A lysine flanked by arginines projects from a helix of the target, a DUF5340 domain-containing protein from Cyanophyceae. Beside this basic patch lie a largely nonpolar helical surface and loops bearing prolines, histidine and tryptophan.

Target sequence: MIVMEPLPLPSHIHYETILQILERKAQRVAAKDPMTQTQIQQLILTLRKAFSQQKQLERSCDQLRIPYEYHWSLSNQTPDHSPEA

The starting design is a helical minibinder of 93 residues: SLVTRAARAFLRSFLQAARLLIELVRARPNDPELKADARIALEIYKDIVSELRSGGSPFGYSPATARALAALRRENRPALARLRRELERVIRQ

Computed backbone of the complex, before any changes:
């Protein structure tokens, strides 16, 4: 059996960090600037969709036994292990 | 390829979010929270560029994967370069 190269995927931490920033900004902007608040909400939805699509890809990889690893981490704080593998 | 699709979607979303953040900092240049968020965005930018430039690991990628990531980097080089300059500028001011 040929060992497959792990697929490099963005870290969940990157998605979560950007989402936290955007959600905080949407709350602070709220009624003060409705146009900017709408733009922020649209970006949040887009990023959540991208994150959900990656999670679906990860589930498919698990079912097909395609290995993957997280490479798109903030600095050197990101763990590179999946404990459940 | 699956890796290219995931990376492209994330990169597109990141670029859009970072551009909005730059505009928010320009509108409120003395807001320390916005500046801190811009610094975080710059660190995420550096991680993304490092992954796209090196293919992530000197021993980890097939030639096909490395080519796909290099192509994604080339497709987005002007936007990435512009983003770096704008992030550094708004952090500095």
């Amino acid at each position: 059996m040929i060992v497959m190269e792990p697929l490099p995927l963005p870290s969940h931490i990157h998605y979560e960090t950007i989402l936290q920033i955007l959600e905080r900004k949407a709350q602070r902007v709220a009624a003060k600037d409705p146009m900017t608040q709408t733009q922020i909400q649209q970006l949040i939805l887009t990023l959540r969709k991208a994150f959900s699509q990656q999670k679906q890809l990860e589930r498919s990889c698990d079912q097909l036994r395609i290995p993957y690893e997280y490479h798109w981490s903030l600095s050197n704080q990101t763990p590179d292990h999946s404990p459940e593998a | 390829s699956l890796v290219t699709r995931a990376a492209r979607a994330f990169l597109r979303s990141f670029l859009q979010a970072a551009r909005l953040l730059i505009e928010l900092v320009r509108a409120r240049p003395n807001d320390p929270e916005l500046k801190a968020d811009a610094r975080i965005a710059l660190e995420i930018y550096k991680d993304i560029v490092s992954e796209l430039r090196s293919g992530g690991s000197p021993f980890g990628y097939s030639p096909a994967t490395a080519r796909a990531l290099a192509a994604l980097r080339r497709e987005n080089r002007p936007a990435l370069a512009r983003l770096r300059r704008e992030l550094e500028r708004v952090i500095r001011q």

Every structure here is computed, and every gain or loss in binding is a prediction rather than a measurement. Each candidate is made from the best design so far, called the template, and compared with it. Changes always refer to binder residues.

The first candidate combines A6F and E33K. A6, in helix 1, only grazes target L9 and L57, while E33, in helix 2, forms salt bridges with target R24, K25 and R28. The predicted effect is strongly negative. No reliable binding arrangement emerges, so new contacts cannot be read. Lysine may be repelled by the basic patch and phenylalanine may be too bulky, but their effects are not separated.

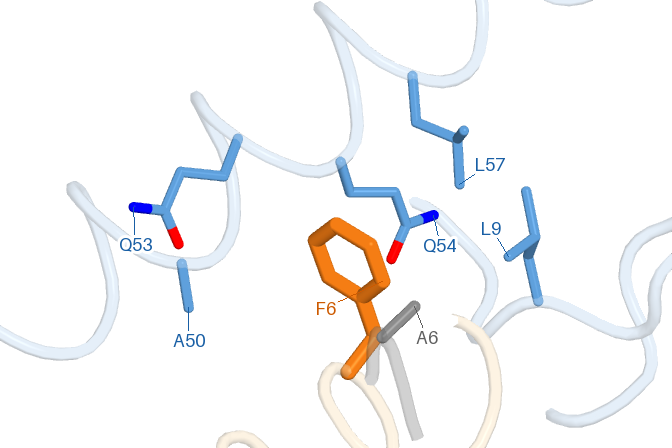
A6F beside target L9, Q54 and L57, with the old side chain gray, the new one orange and target residues blue. Dashes in these pictures mark polar contacts in a single prediction; a bond that most other predictions lack is treated as absent in the text.

A7I and I48V alter two residues that both rest against target W72. The candidate scores about level with the template and is not kept. Both new side chains still meet W72, and binder I7 also reaches target P10. Either both changes matter little or their effects cancel.

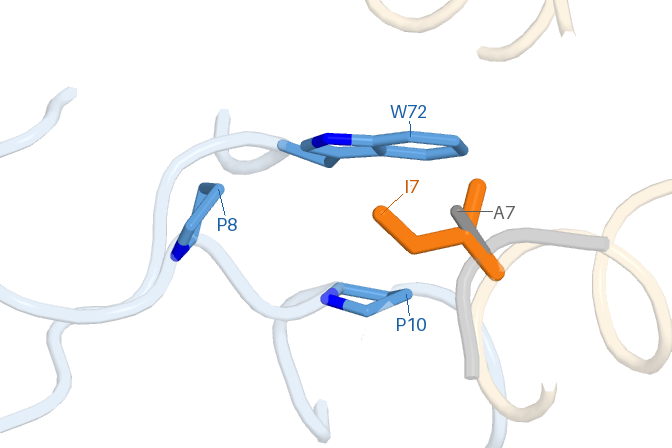
A7I with target P8, P10 and W72.

A6V, L21I and E23R all fall in helix 1, where A6 has only its light contacts and L21 and E23 have no lasting partner on the target. This candidate scores far above the template and replaces it. V6 meets target Q54, binder I21 meets the target's own I21, and R23 hydrogen-bonds to target T36 and Q39. The branched side chains probably fill gaps, while arginine offers long-reaching hydrogen-bond donors. All three gain contacts, so none can take the credit alone.

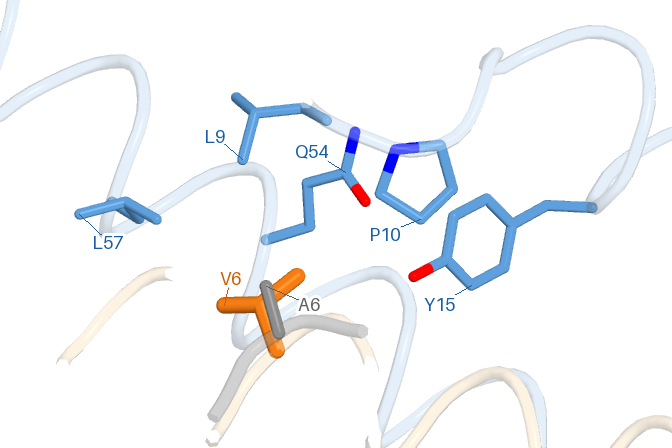
A6V among target L9, Y15, Q54 and L57.

D37Y replaces a helix 2 aspartate that lies against target I21 and pairs with the charge of target K25. The result is far below the template. Tyrosine touches both residues but cannot form the salt bridge, and the bridge from binder D31 to target R28 also disappears. Contact alone seems a poor substitute for charge here.

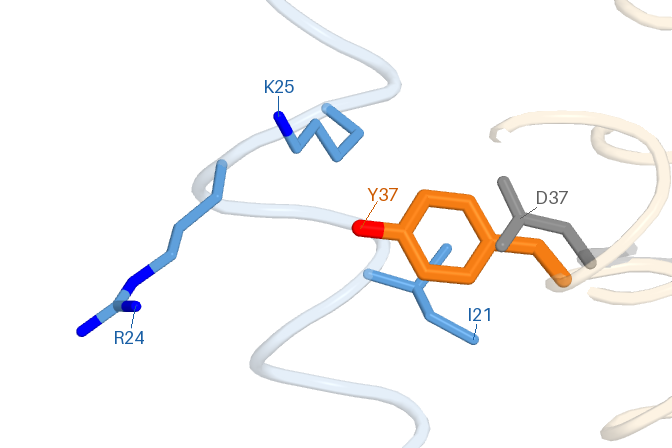
D37Y facing target I21, R24 and K25.

Next come E33Y, D47S and S62Y. In the template, E33 pairs with target R28; D47, in helix 2, hydrogen-bonds to target H14 and touches W72; and loop residue S62 bonds to target E5. Together the changes have a large negative predicted effect. Y33 merely brushes the basic patch, S47 bonds to the backbone of target W72 and S73, and Y62 meets target L7 and the E5 backbone. These contacts probably fail to repay the lost salt bridge and H14 bond.

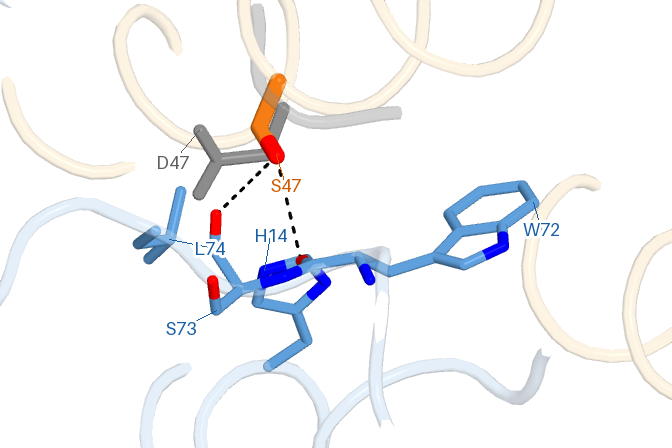
D47S with target H14, W72, S73 and L74.

A9M, S13H and A17M enlarge three side chains in helix 1. A9 skims target A50 and Q53, S13 lies against target L47, and A17 against target L22. The candidate scores below the template. M9 settles on target A50, H13 adds a hydrogen bond to target T46, and M17 adds target I18, but binder L20 loses target L43. The extra bulk may keep the helix from seating closely.

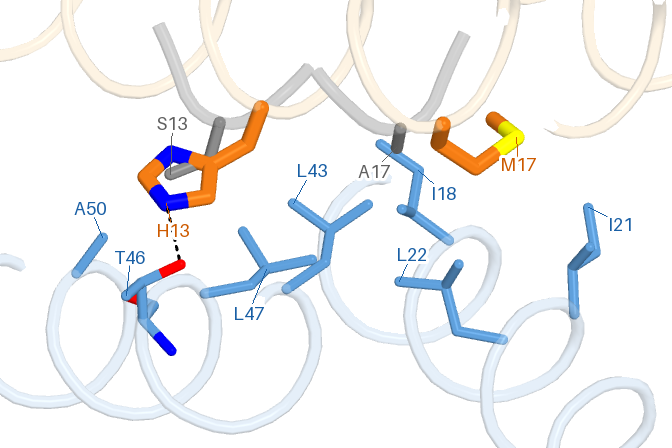
S13H and A17M opposite target I18, L22, T46 and L47.

D37V returns to the aspartate that touches target I21 and bridges to K25. The predicted effect is strongly negative. Valine keeps both neighbors, and new contacts form elsewhere with target A26 and V29, but the bridges from binder positions 31 and 37 are gone. A small aliphatic residue and a large aromatic one fare alike, which points to lost charge more than size.

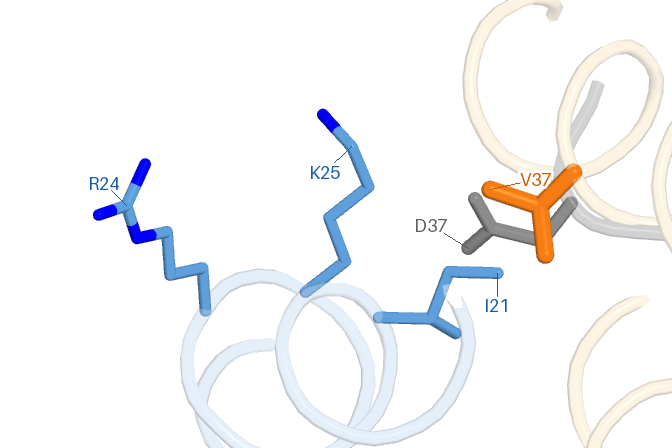
D37V next to target I21, R24 and K25.

Another candidate joins A9I, E51V and Y61N. A9 is at the fringe of the interface; E51, in helix 2, and Y61, in a loop, both hydrogen-bond to target H71, and Y61 also lies against target P8. It scores below the template. I9 reaches target A50 and V51 touches P8 and H71, but N61 holds no steady contact, and binder V3 and T65 lose P8. Removing the aromatic ring may loosen this end of the interface.

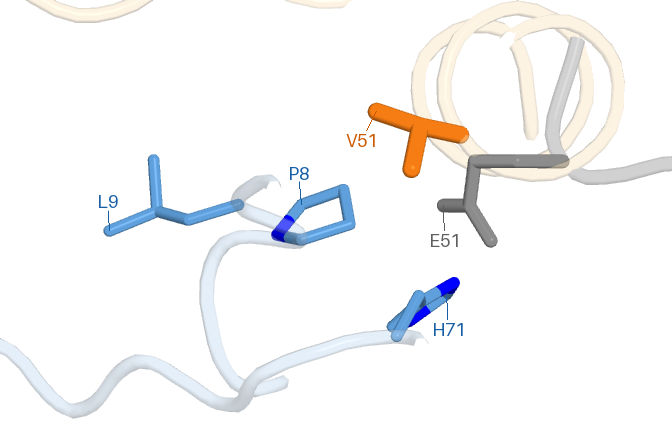
E51V with target P8, L9 and H71.

Y61E alone replaces that tyrosine, which besides meeting target P8 and H71 bonds through its backbone to target E5. The predicted effect is negative. Glutamate makes only glancing contact with E5 and P8. It likely suffers from having no ring to lay against proline, and perhaps from sharing the charge of E5.

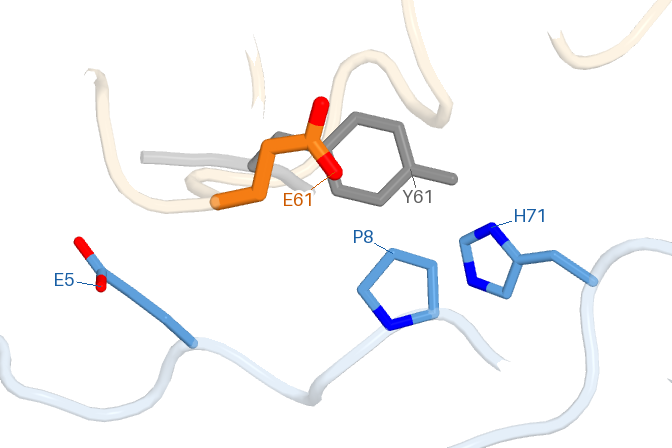
Y61E near target E5, P8 and H71.

V6A and Y61F trim the valine that touches target Q54 and the tyrosine that bonds to target H71 and E5. The pair scores far below the template. A6 only grazes target Y15 and L57, while F61 stays against target P8 and H71 without the hydrogen bonds. Since the more drastic Y61E costs less, losing valine plausibly contributes, though that change is not isolated.

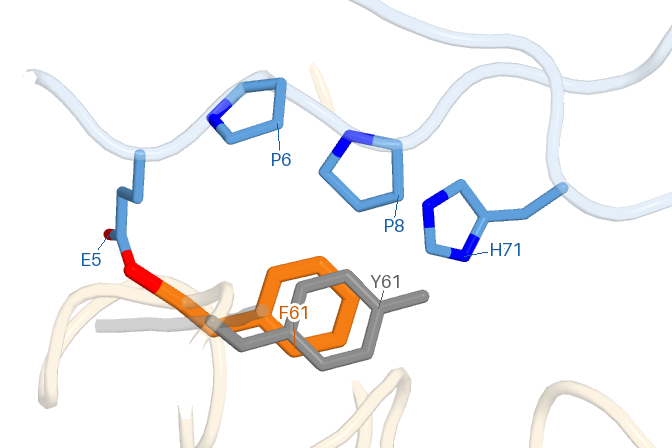
Y61F alongside target E5, P6, P8 and H71.

L2F, S13K and R23K span helix 1, where L2 touches target L57, S13 touches target L47, and R23 bonds to target T36 and Q39. The predicted effect is negative and large. F2 keeps L57 and K13 adds target T46, but K23 bonds only to T36, and binder L20 loses target L43. That last loss also accompanies S13H, hinting that position 13 has little room. The missing Q39 bond may matter too.

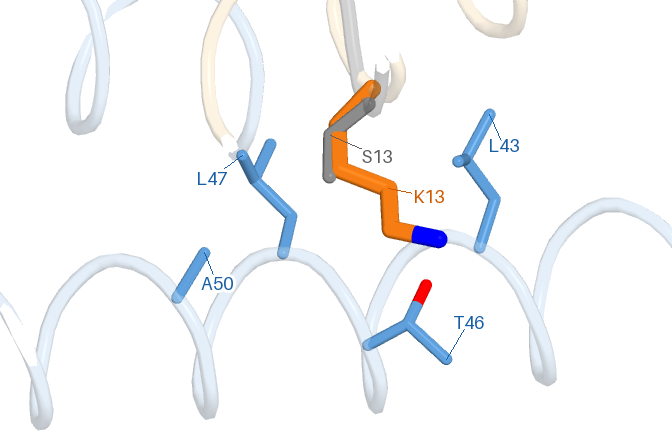
S13K among target L43, T46, L47 and A50.

F10M and L20V change two nonpolar residues of helix 1. F10 nestles among target P10, H14, Y15 and I18, and L20 lies against target I40 and L43. This candidate falls far below the template. M10 retains only H14 and Y15, whereas V20 keeps its partners and adds target Q39. Methionine probably fills the ring's space poorly, although the shorter valine and hydrogen bonds lost at binder Y61 could contribute.

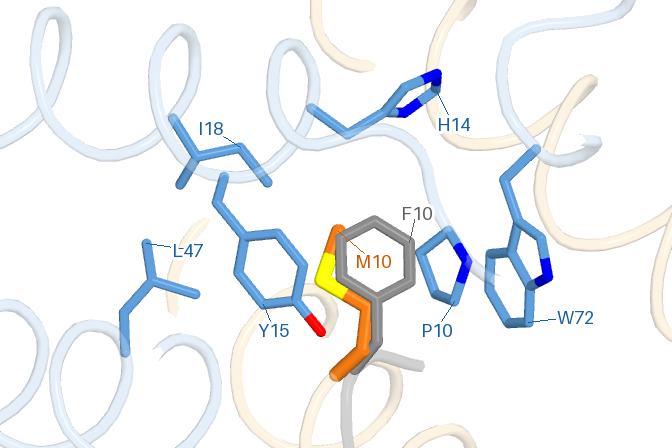
F10M surrounded by target P10, H14, Y15 and I18.

L20A shortens the same leucine, the neighbor of target I40 and L43, with no other change. It scores far below the template. Alanine scarcely reaches L43, and binder R23 loses its bond to target T36. Nonpolar bulk here appears to cover the target's aliphatic surface and help position the arginine a turn away.

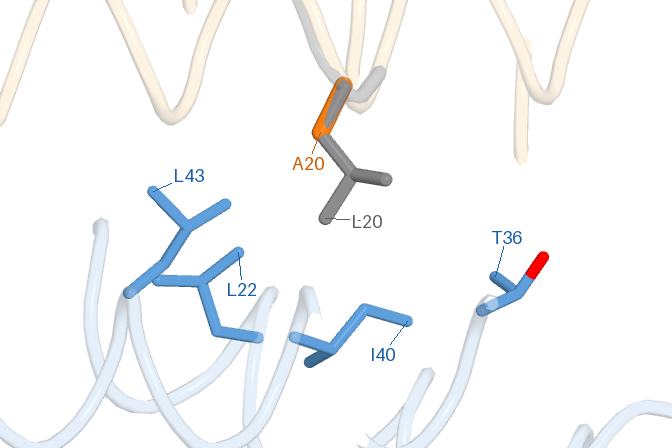
L20A with target L22, T36, I40 and L43.

E51M exchanges the helix 2 glutamate that touches and hydrogen-bonds to target H71. The predicted effect is positive, and this candidate becomes the template. Methionine gives up the bond but lies along target P8, L9, P10 and H71, while binder D47 gains a bond to the backbone of target S73. A flexible nonpolar chain likely suits this proline-rich stretch better than a carboxylate, which is costly to remove from water.

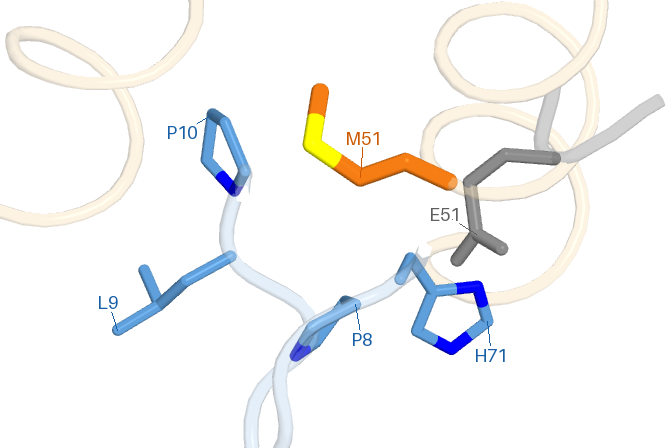
E51M beside target P8, L9, P10 and H71.

R39L alters a helix 2 arginine with no persistent target contact. The predicted effect is about neutral, and the template stays. Leucine finds no partner either, which suggests that this position contributes little to the interface.

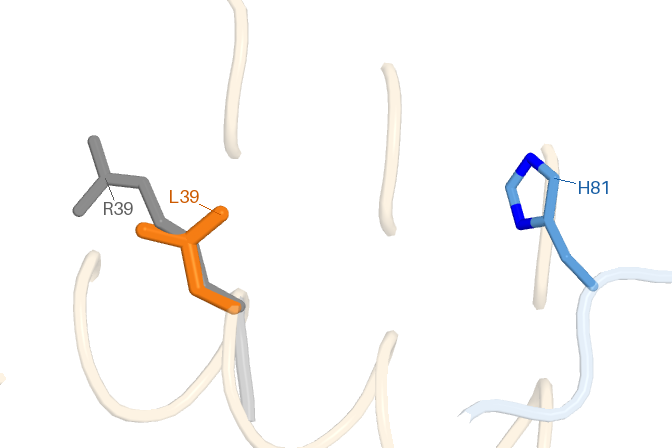
R39L shown with target H81.

F10L, A36G and Y61H come together. F10 sits among target P10, H14, Y15 and I18; A36, in helix 2, has no steady partner; and Y61 now lies along target P6, L7 and P8. The candidate scores below the template. L10 loses H14 and I18, H61 loses P6, and G36 remains out of contact. As with methionine, a nonaromatic residue at position 10 seems to underfill its site, though glycine could also destabilize helix 2.

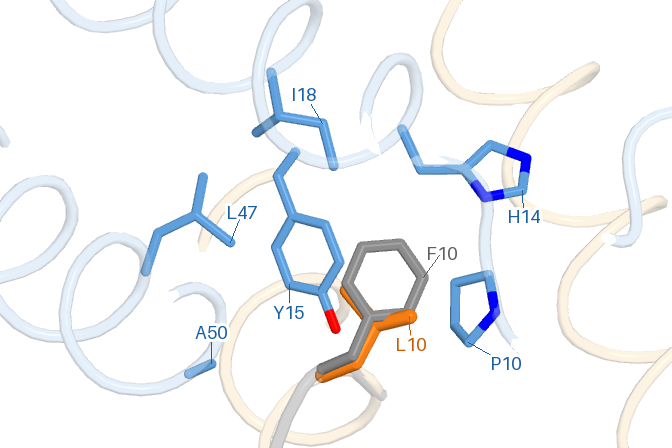
F10L amid target P10, H14, Y15 and I18.

A7L and L20I both lie in helix 1. A7 has no stable contact in this template, and L20 touches target I40 and L43. The candidate scores above the template, and both changes are kept. Binder L7 reaches target P10, I20 meets target Q39 and I40, and binder L69 gains target P8. Fuller cover of the prolines may explain the gain, but the earlier candidate with A7I also reaches P10 and stays level, so the contacts do not settle which change helps.

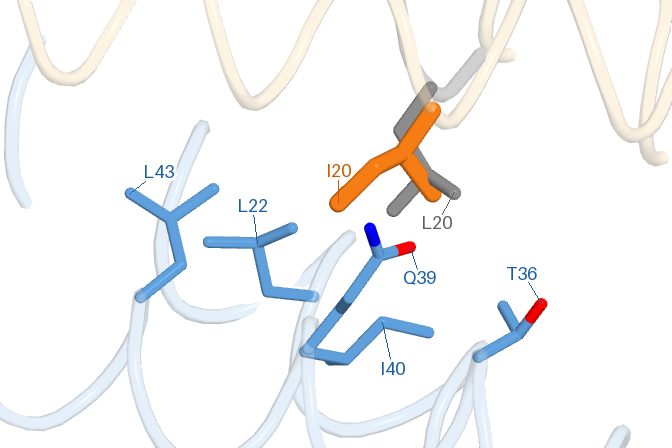
L20I with target T36, Q39, I40 and L43.

That candidate is the best overall. It carries A6V, A7L, L20I, L21I, E23R and E51M, and scores far above the start, with a confidently predicted interface.

Final sequence: SLVTRVLRAFLRSFLQAARIIIRLVRARPNDPELKADARIALEIYKDIVSMLRSGGSPFGYSPATARALAALRRENRPALARLRRELERVIRQ

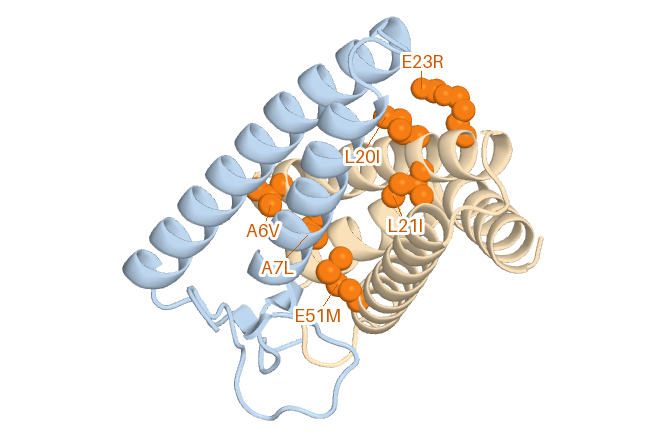
The final complex, with the target pale blue, the binder pale orange and side chains that differ from the start as orange spheres.

The predictions favor a closely fitted nonpolar face on binder helix 1: phenylalanine at 10 among target P10, H14, Y15 and I18, and leucine or isoleucine at 20 against target I40. Binder V6, L7, I21 and the hydrogen-bonding R23 belong to favored combinations, though their separate worth is unknown. Opposite target R24, K25 and R28, the predictions favor acidic side chains, most clearly at binder position 37 and probably at 33. Near target P8 they favor methionine at 51 and tyrosine at 61, and with less certainty they support keeping D47 against target H14.

They disfavor removing the charge at 37, shrinking 20 to alanine and placing glutamate at 61. On the weaker evidence of combined changes, they also argue against bulky residues at 13, nonaromatic residues at 10 and a positive charge at 33.